The target is a type II bacterial toxin-antitoxin system ParE-like toxin domain-containing protein from Betaproteobacteria.

Target sequence: MRRNYKKPFAQFVKKAHKPLQLAIEDEVEELCAAPELGEAKIGDLGGIRVHKFRFNRQQYLIAYRVLPQEFNAKGGALEVLWIDFYKVSSHENFYDELKKYLKAERNGHDDG

Starting binder sequence: MSRAERVVREKLAEFLKKPGYEAESPEEAYVYMLNYFMGFTPEEKEALARVLLEYFREKEAAQ

The structures and binding effects described here may be plausible, but all are computed predictions rather than measurements.

## Trial 1

Claim: changing the binder from E to R at position 24 and Y to W at position 32 leaves predicted binding about equal to that of the reference, the best design so far (here the starting binder). True or false?

Prediction: False; the variant binds better and becomes the reference.

Loop residue 24 gives up a salt bridge with target R106. Despite their like charges, R24 lies against that residue and hydrogen bonds to its backbone and to target N107. In helix 2, W32 keeps the contact with target G46 and G47, reaches R106 and hydrogen bonds to the G46 backbone. Glycines leave backbone exposed, which can suit a flat ring. Either substitution could supply the gain.

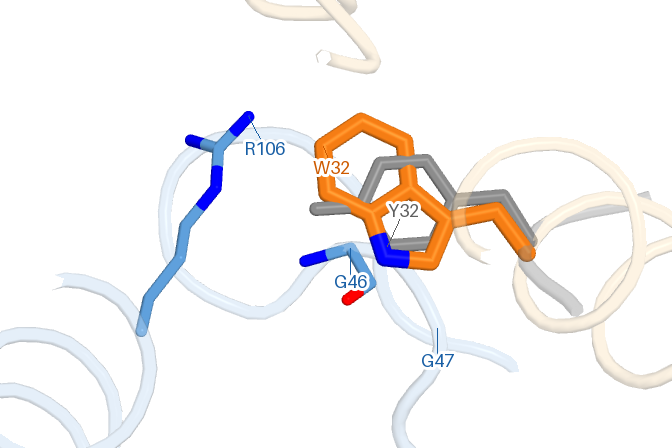
Y to W at position 32 beside target G46, G47 and R106, with the old side chain gray, the new one orange and target residues blue. Here and below, any dashes link polar atoms that lie close in one sampled model; the text follows the consensus of the predictions, so the two can differ.

## Trial 2

Might A to Y at position 23, together with E to Y at position 28, weaken the binder's predicted hold?

Prediction: Yes, it is a far weaker binder, and the reference stays.

Loop residue A23 only grazes target R106, while E28 in helix 2 forms a salt bridge with it. The variant has no reliable placement, so its contacts are unknown. Losing the charge pair is a plausible cause, as is crowding by the rings.

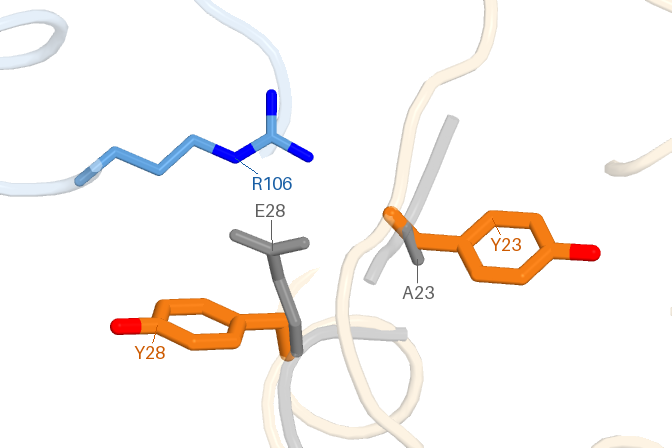
E to Y at position 28 and A to Y at position 23, overlaid on the reference pose near target R106.

## Trial 3

Would a binder with Y to I at position 30 and W to F at position 32 be preferred over the reference for engaging the target?

Prediction: No, the reference binds far better.

In helix 2, Y30 rests on target P68 and F71, partners well suited to an aromatic ring. Isoleucine removes that ring, and phenylalanine lacks the hydrogen bond donor of W32. With no dependable model of the complex, either loss could matter.

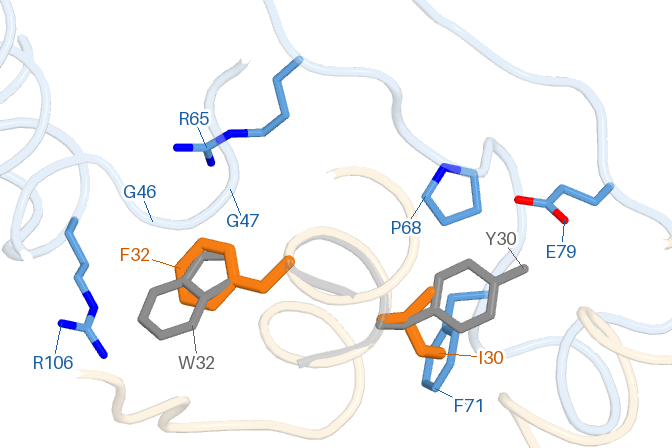
W to F at position 32 and Y to I at position 30, overlaid on the reference pose near target G46, G47, P68, F71 and R106.

## Trial 4

Claim: a binder with R to M at position 24 and A to L at position 49 matches the reference in predicted binding. True or false?

Prediction: False; the variant binds far worse.

Methionine cannot reproduce the side-chain hydrogen bonding of R24 near target R106 and N107. In helix 3, leucine adds branched bulk where A49 touches target F71. The variant's position is uncertain, and the effects cannot be separated.

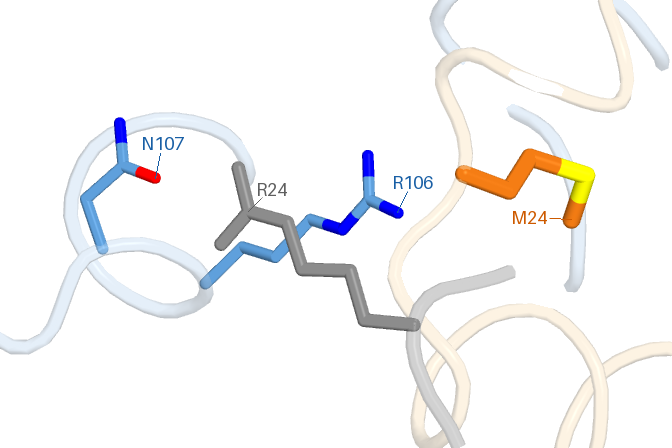
R to M at position 24, overlaid on the reference pose beside target R106 and N107.

## Trial 5

Could you tell me whether R to W at position 24 and M to Q at position 38 make this a weaker binder in the model?

Prediction: Yes, far weaker, with no settled pose.

Tryptophan puts a rigid ring where flexible R24 reaches target R106 and N107. Loop residue M38 lies against target P35, E36 and R49; glutamine has similar length but is polar, and may suit that packing less well.

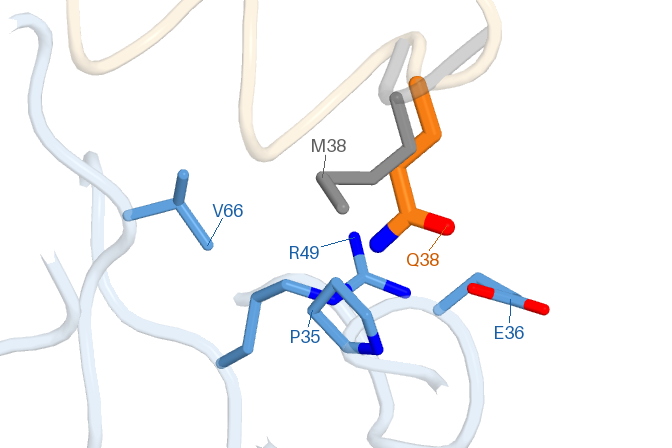
M to Q at position 38, overlaid on the reference pose near target P35, E36 and R49.

## Trial 6

Is a binder carrying V to Y at position 31 and A to H at position 49 favored over the reference?

Prediction: No, the reference binds much better.

V31 in helix 2 sits against strand residues R65 and L67 of the target, where tyrosine may be too large. Histidine also adds a ring where A49 meets target F71. Crowding is only an inference, since the variant cannot be placed reliably.

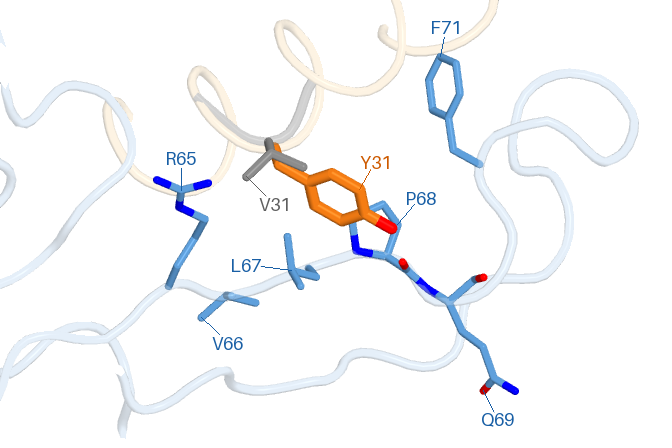
V to Y at position 31, overlaid on the reference pose near target R65, V66, L67 and P68.

## Trial 7

Claim: with P to Q at position 19 and W to Y at position 32, the binder is predicted to bind about as well as the reference. True or false?

Prediction: True, about equally. The reference is kept.

Loop residue 19 stays marginal, brushing target G43 and now G46. Y32 still covers target G46 and G47 but loses the hydrogen bond and the R106 contact. Either ring therefore seems adequate, which suggests that R24 supplies much of the gain in trial 1, unless Q19 is compensating here.

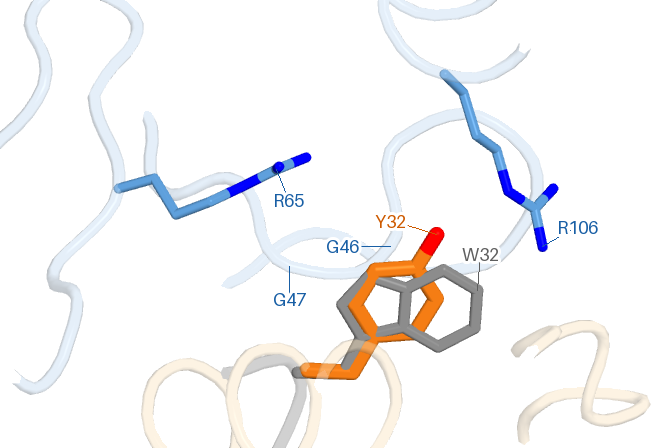
W to Y at position 32, with target G46, G47, R65 and R106.

## Trial 8

I wonder whether P to K at position 19 and M to L at position 38 weaken the binder's predicted grip.

Prediction: Yes, it is a weaker binder.

K19, like the proline, hardly meets target G43. L38 keeps target E36 and R49 but loses P35, perhaps because leucine reaches less far than methionine. That is the visible loss, though removing proline could also loosen the binder's loop.

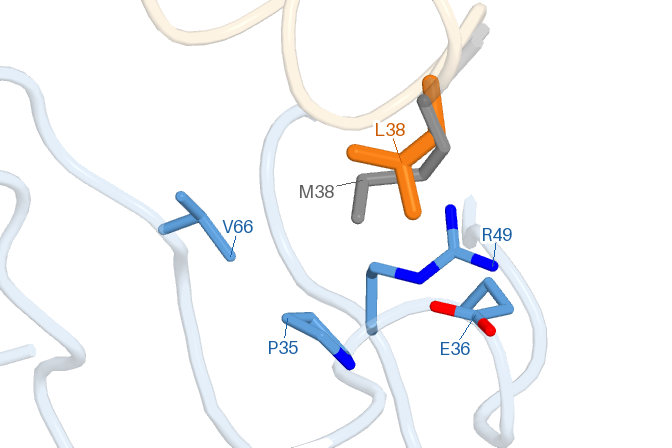
M to L at position 38, with target P35, E36, R49 and V66.

## Trial 9

Would E to D at position 28 and V to A at position 31 give a binder preferred over the reference?

Prediction: No, the reference binds far better.

Both side chains shrink. Aspartate keeps the charge of E28 but may fall short of target R106, and alanine offers less surface to target R65 and L67. No trustworthy pose emerges to test either idea.

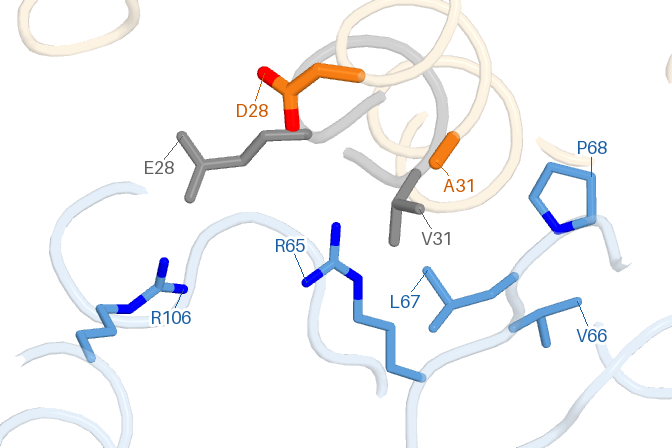
V to A at position 31 and E to D at position 28, with target R65, L67 and R106.

## Trial 10

Claim: G to T at position 20 and P to V at position 26 leave the binder's predicted affinity about unchanged. True or false?

Prediction: False; the variant binds much worse.

Where loop residue G20 only skims target G43, T20 packs against it and hydrogen bonds to its backbone. However, V26 in helix 2 loses the proline's contact with target F71, and binder A49 and L53 lose F71 too. Disruption around this ring appears to outweigh the new bond.

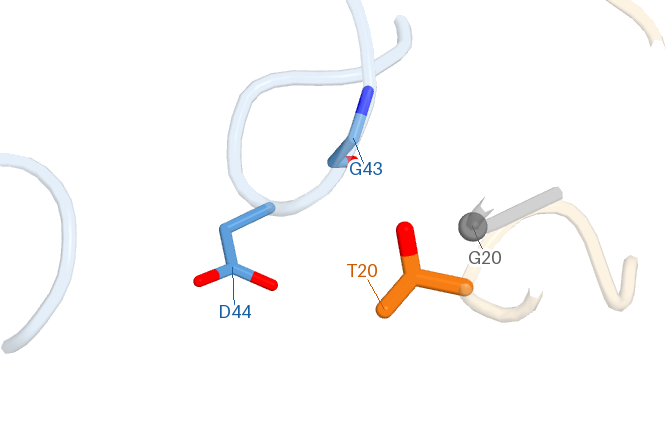
G to T at position 20, with target G43 and D44.

## Trial 11

Might R to D at position 24, paired with V to Y at position 31, weaken this binder in the model?

Prediction: Yes, it is far weaker and has no clear placement.

Aspartate complements the charge of target R106 but lacks the reach of binder R24. Tyrosine again adds bulk against target R65 and L67. Since Y31 also appears in trial 6, this result says little about D24 itself.

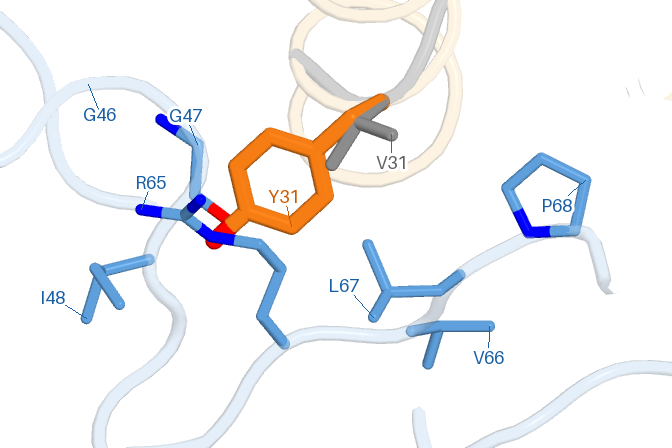
V to Y at position 31, overlaid on the reference pose near target G47, R65, V66 and L67.

## Trial 12

Would the binder engage the target better with Y to W at position 36 and A to E at position 49?

Prediction: No, the reference binds far better.

Y36 in helix 2 leans on target I42, and a larger ring may fit poorly there. Glutamate brings negative charge to where A49 touches the nonpolar target F71. The complex is too uncertain to show which matters.

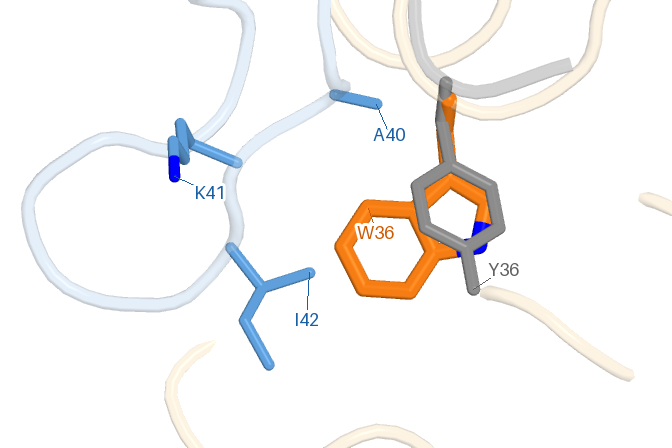
Y to W at position 36, overlaid on the reference pose near target A40, K41 and I42.

## Trial 13

Claim: a binder with E to M at position 46 and L to V at position 53 equals the reference in predicted binding. True or false?

Prediction: False; the variant binds better and becomes the reference.

Both positions lie in helix 3. E46 brushes target G75 and A77, and M46 brushes only G75. V53 touches target F71, as leucine does. These contacts do not explain the gain, although an uncharged side chain may better suit this glycine- and alanine-rich target loop.

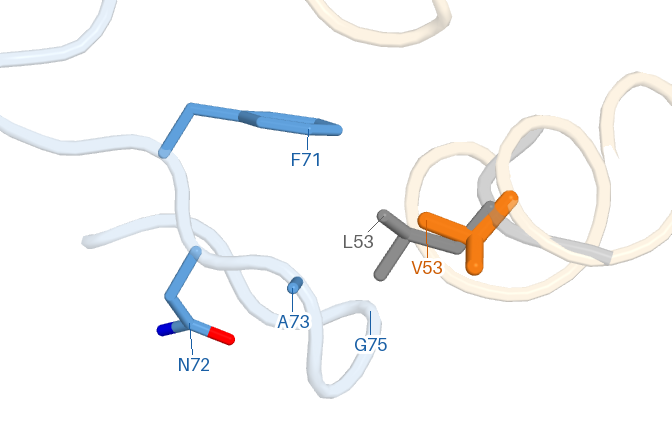
L to V at position 53, with target F71, N72, A73 and G75.

## Trial 14

Can you say whether E to N at position 27 and V to Y at position 31 lower the binder's predicted affinity?

Prediction: Yes, it is a far weaker binder, without a reliable pose.

E27 in helix 2 lies against target F71, and the shorter asparagine offers less packing surface. Y31 again accompanies a large loss with a different partner, strengthening the suspicion that it crowds target R65 and L67.

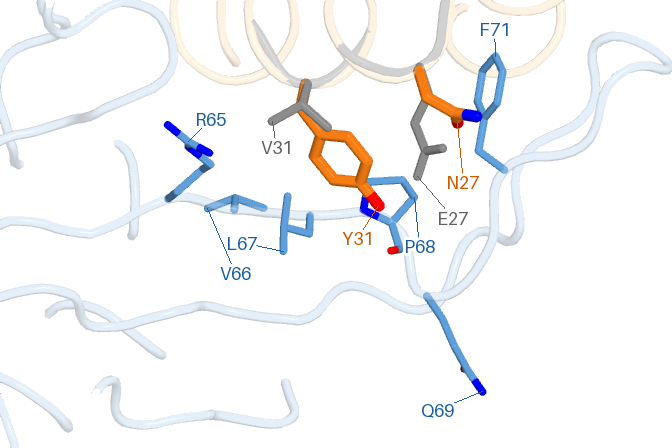
E to N at position 27 and V to Y at position 31, overlaid on the reference pose near target R65, L67 and F71.

## Trial 15

Is a binder with E to D at position 27 and V to T at position 31 preferable to the reference?

Prediction: No, the reference binds much better.

Aspartate shortens the side chain that meets target F71. Threonine keeps valine's shape but puts a hydroxyl near target L67. The variant finds no convincing pose, suggesting that length at 27, nonpolar character at 31, or both are important.

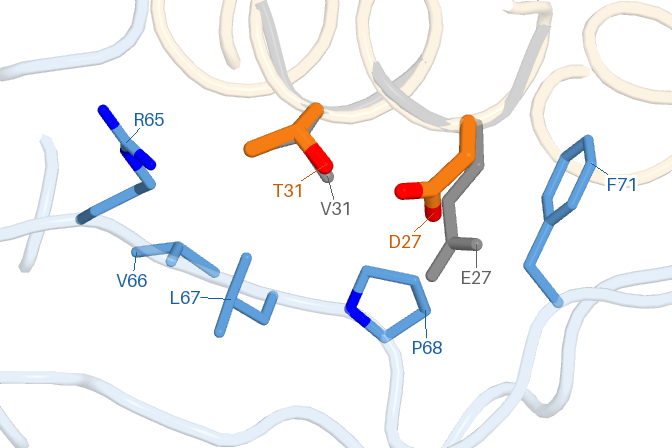
V to T at position 31 and E to D at position 27, overlaid on the reference pose near target R65, L67 and F71.

## Trial 16

Claim: A to V at position 49 and R to K at position 50 leave the binder roughly level with the reference in predicted binding. True or false?

Prediction: False; the variant binds far worse.

V49 loses the alanine's contact with target F71, and binder R24 loses its hydrogen bond to target N107. Neither residue at 50 touches the target consistently. Valine is less favorable in a helix than alanine and may unsettle the fit.

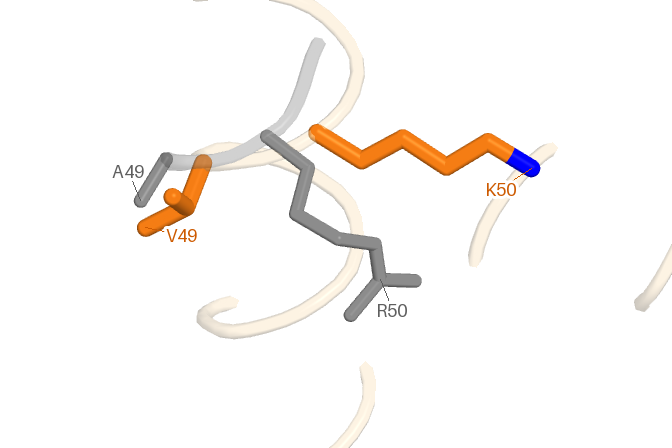
A to V at position 49 and R to K at position 50, with the reference binder overlaid on the variant's pose.

## Trial 17

Might E to A at position 10 and A to R at position 49 make this a weaker binder in the model?

Prediction: Not weaker; stronger, in fact. The variant becomes the reference.

Position 10, in helix 1, has no lasting target contact either way. Binder R49 keeps target F71, adds A73, hydrogen bonds to the backbones of N72 and G76, and forms a salt bridge with E79. Binder Y30 gains target E79 and binder M46 gains target G76 and A77, while binder L34 loses target V66.

Arginine is the likelier source of the gain, though it is not tested alone. Size alone evidently does not account for the earlier losses at 49: a long side chain with a positive tip can reach partners that suit it.

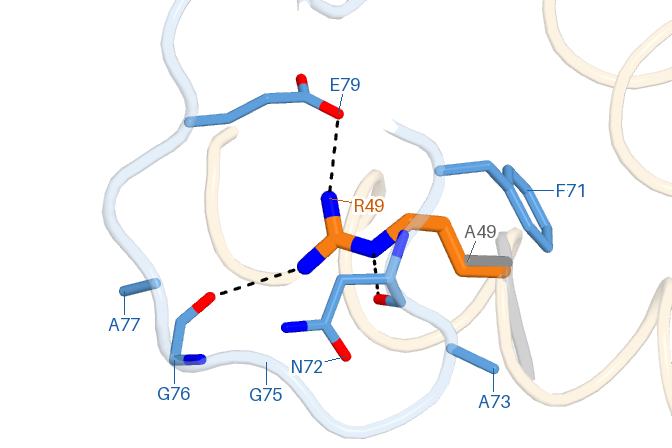
A to R at position 49, with target F71, N72, A73, G76 and E79.

## Trial 18

Would a binder with Y to R at position 21 and M to F at position 38 be preferred over the reference?

Prediction: No, the reference binds far better and is kept.

Loop residue Y21 now rests on target R106, so arginine trades a ring for a like charge. Phenylalanine is more rigid than M38 and may fit poorly among target P35, E36 and R49. Without a dependable pose, both explanations remain open.

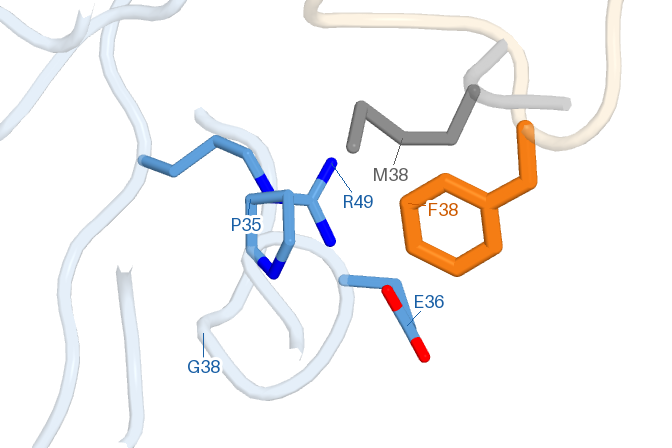
M to F at position 38, overlaid on the reference pose near target P35, E36 and R49.

## What the predictions favor

The best design carries the substitutions from trials 1, 13 and 17. It has a confidently modelled interface and is predicted to bind far better than the starting binder.

Final binder sequence: MSRAERVVRAKLAEFLKKPGYEARSPEEAYVWMLNYFMGFTPEEKMALRRVLVEYFREKEAAQ

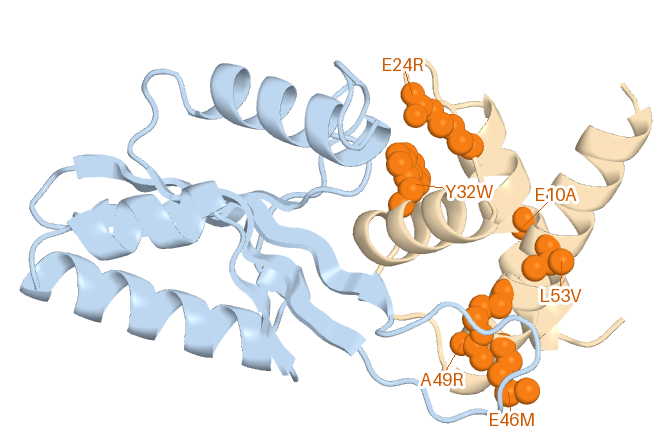
The final complex, with the target pale blue, the binder pale orange and the side chains that differ from the start as orange spheres.

At the center, the predictions favor compact, nonpolar V31 on the binder against target R65 and L67. Binder N35, never varied, hydrogen bonds with target R49 and V66. A W or Y at binder position 32 covers target G46 and G47, Y36 meets target I42, and flexible M38 spans target P35, E36 and R49.

Around target F71, they favor binder P26, E27, aromatic Y30 and V53, with arginine at 49 reaching the loop backbone and target E79, and uncharged M46 against target G76 and A77. Around target R106, they favor the ring of binder Y21, the negative charge of E28 and a long, hydrogen-bonding R24.

Because every trial pairs substitutions, the cautions are tentative. The predictions argue against replacing binder V31 or M38, shortening E27 or E28, putting L, H, E or V at 49, or giving up the packing around target F71 for a peripheral hydrogen bond.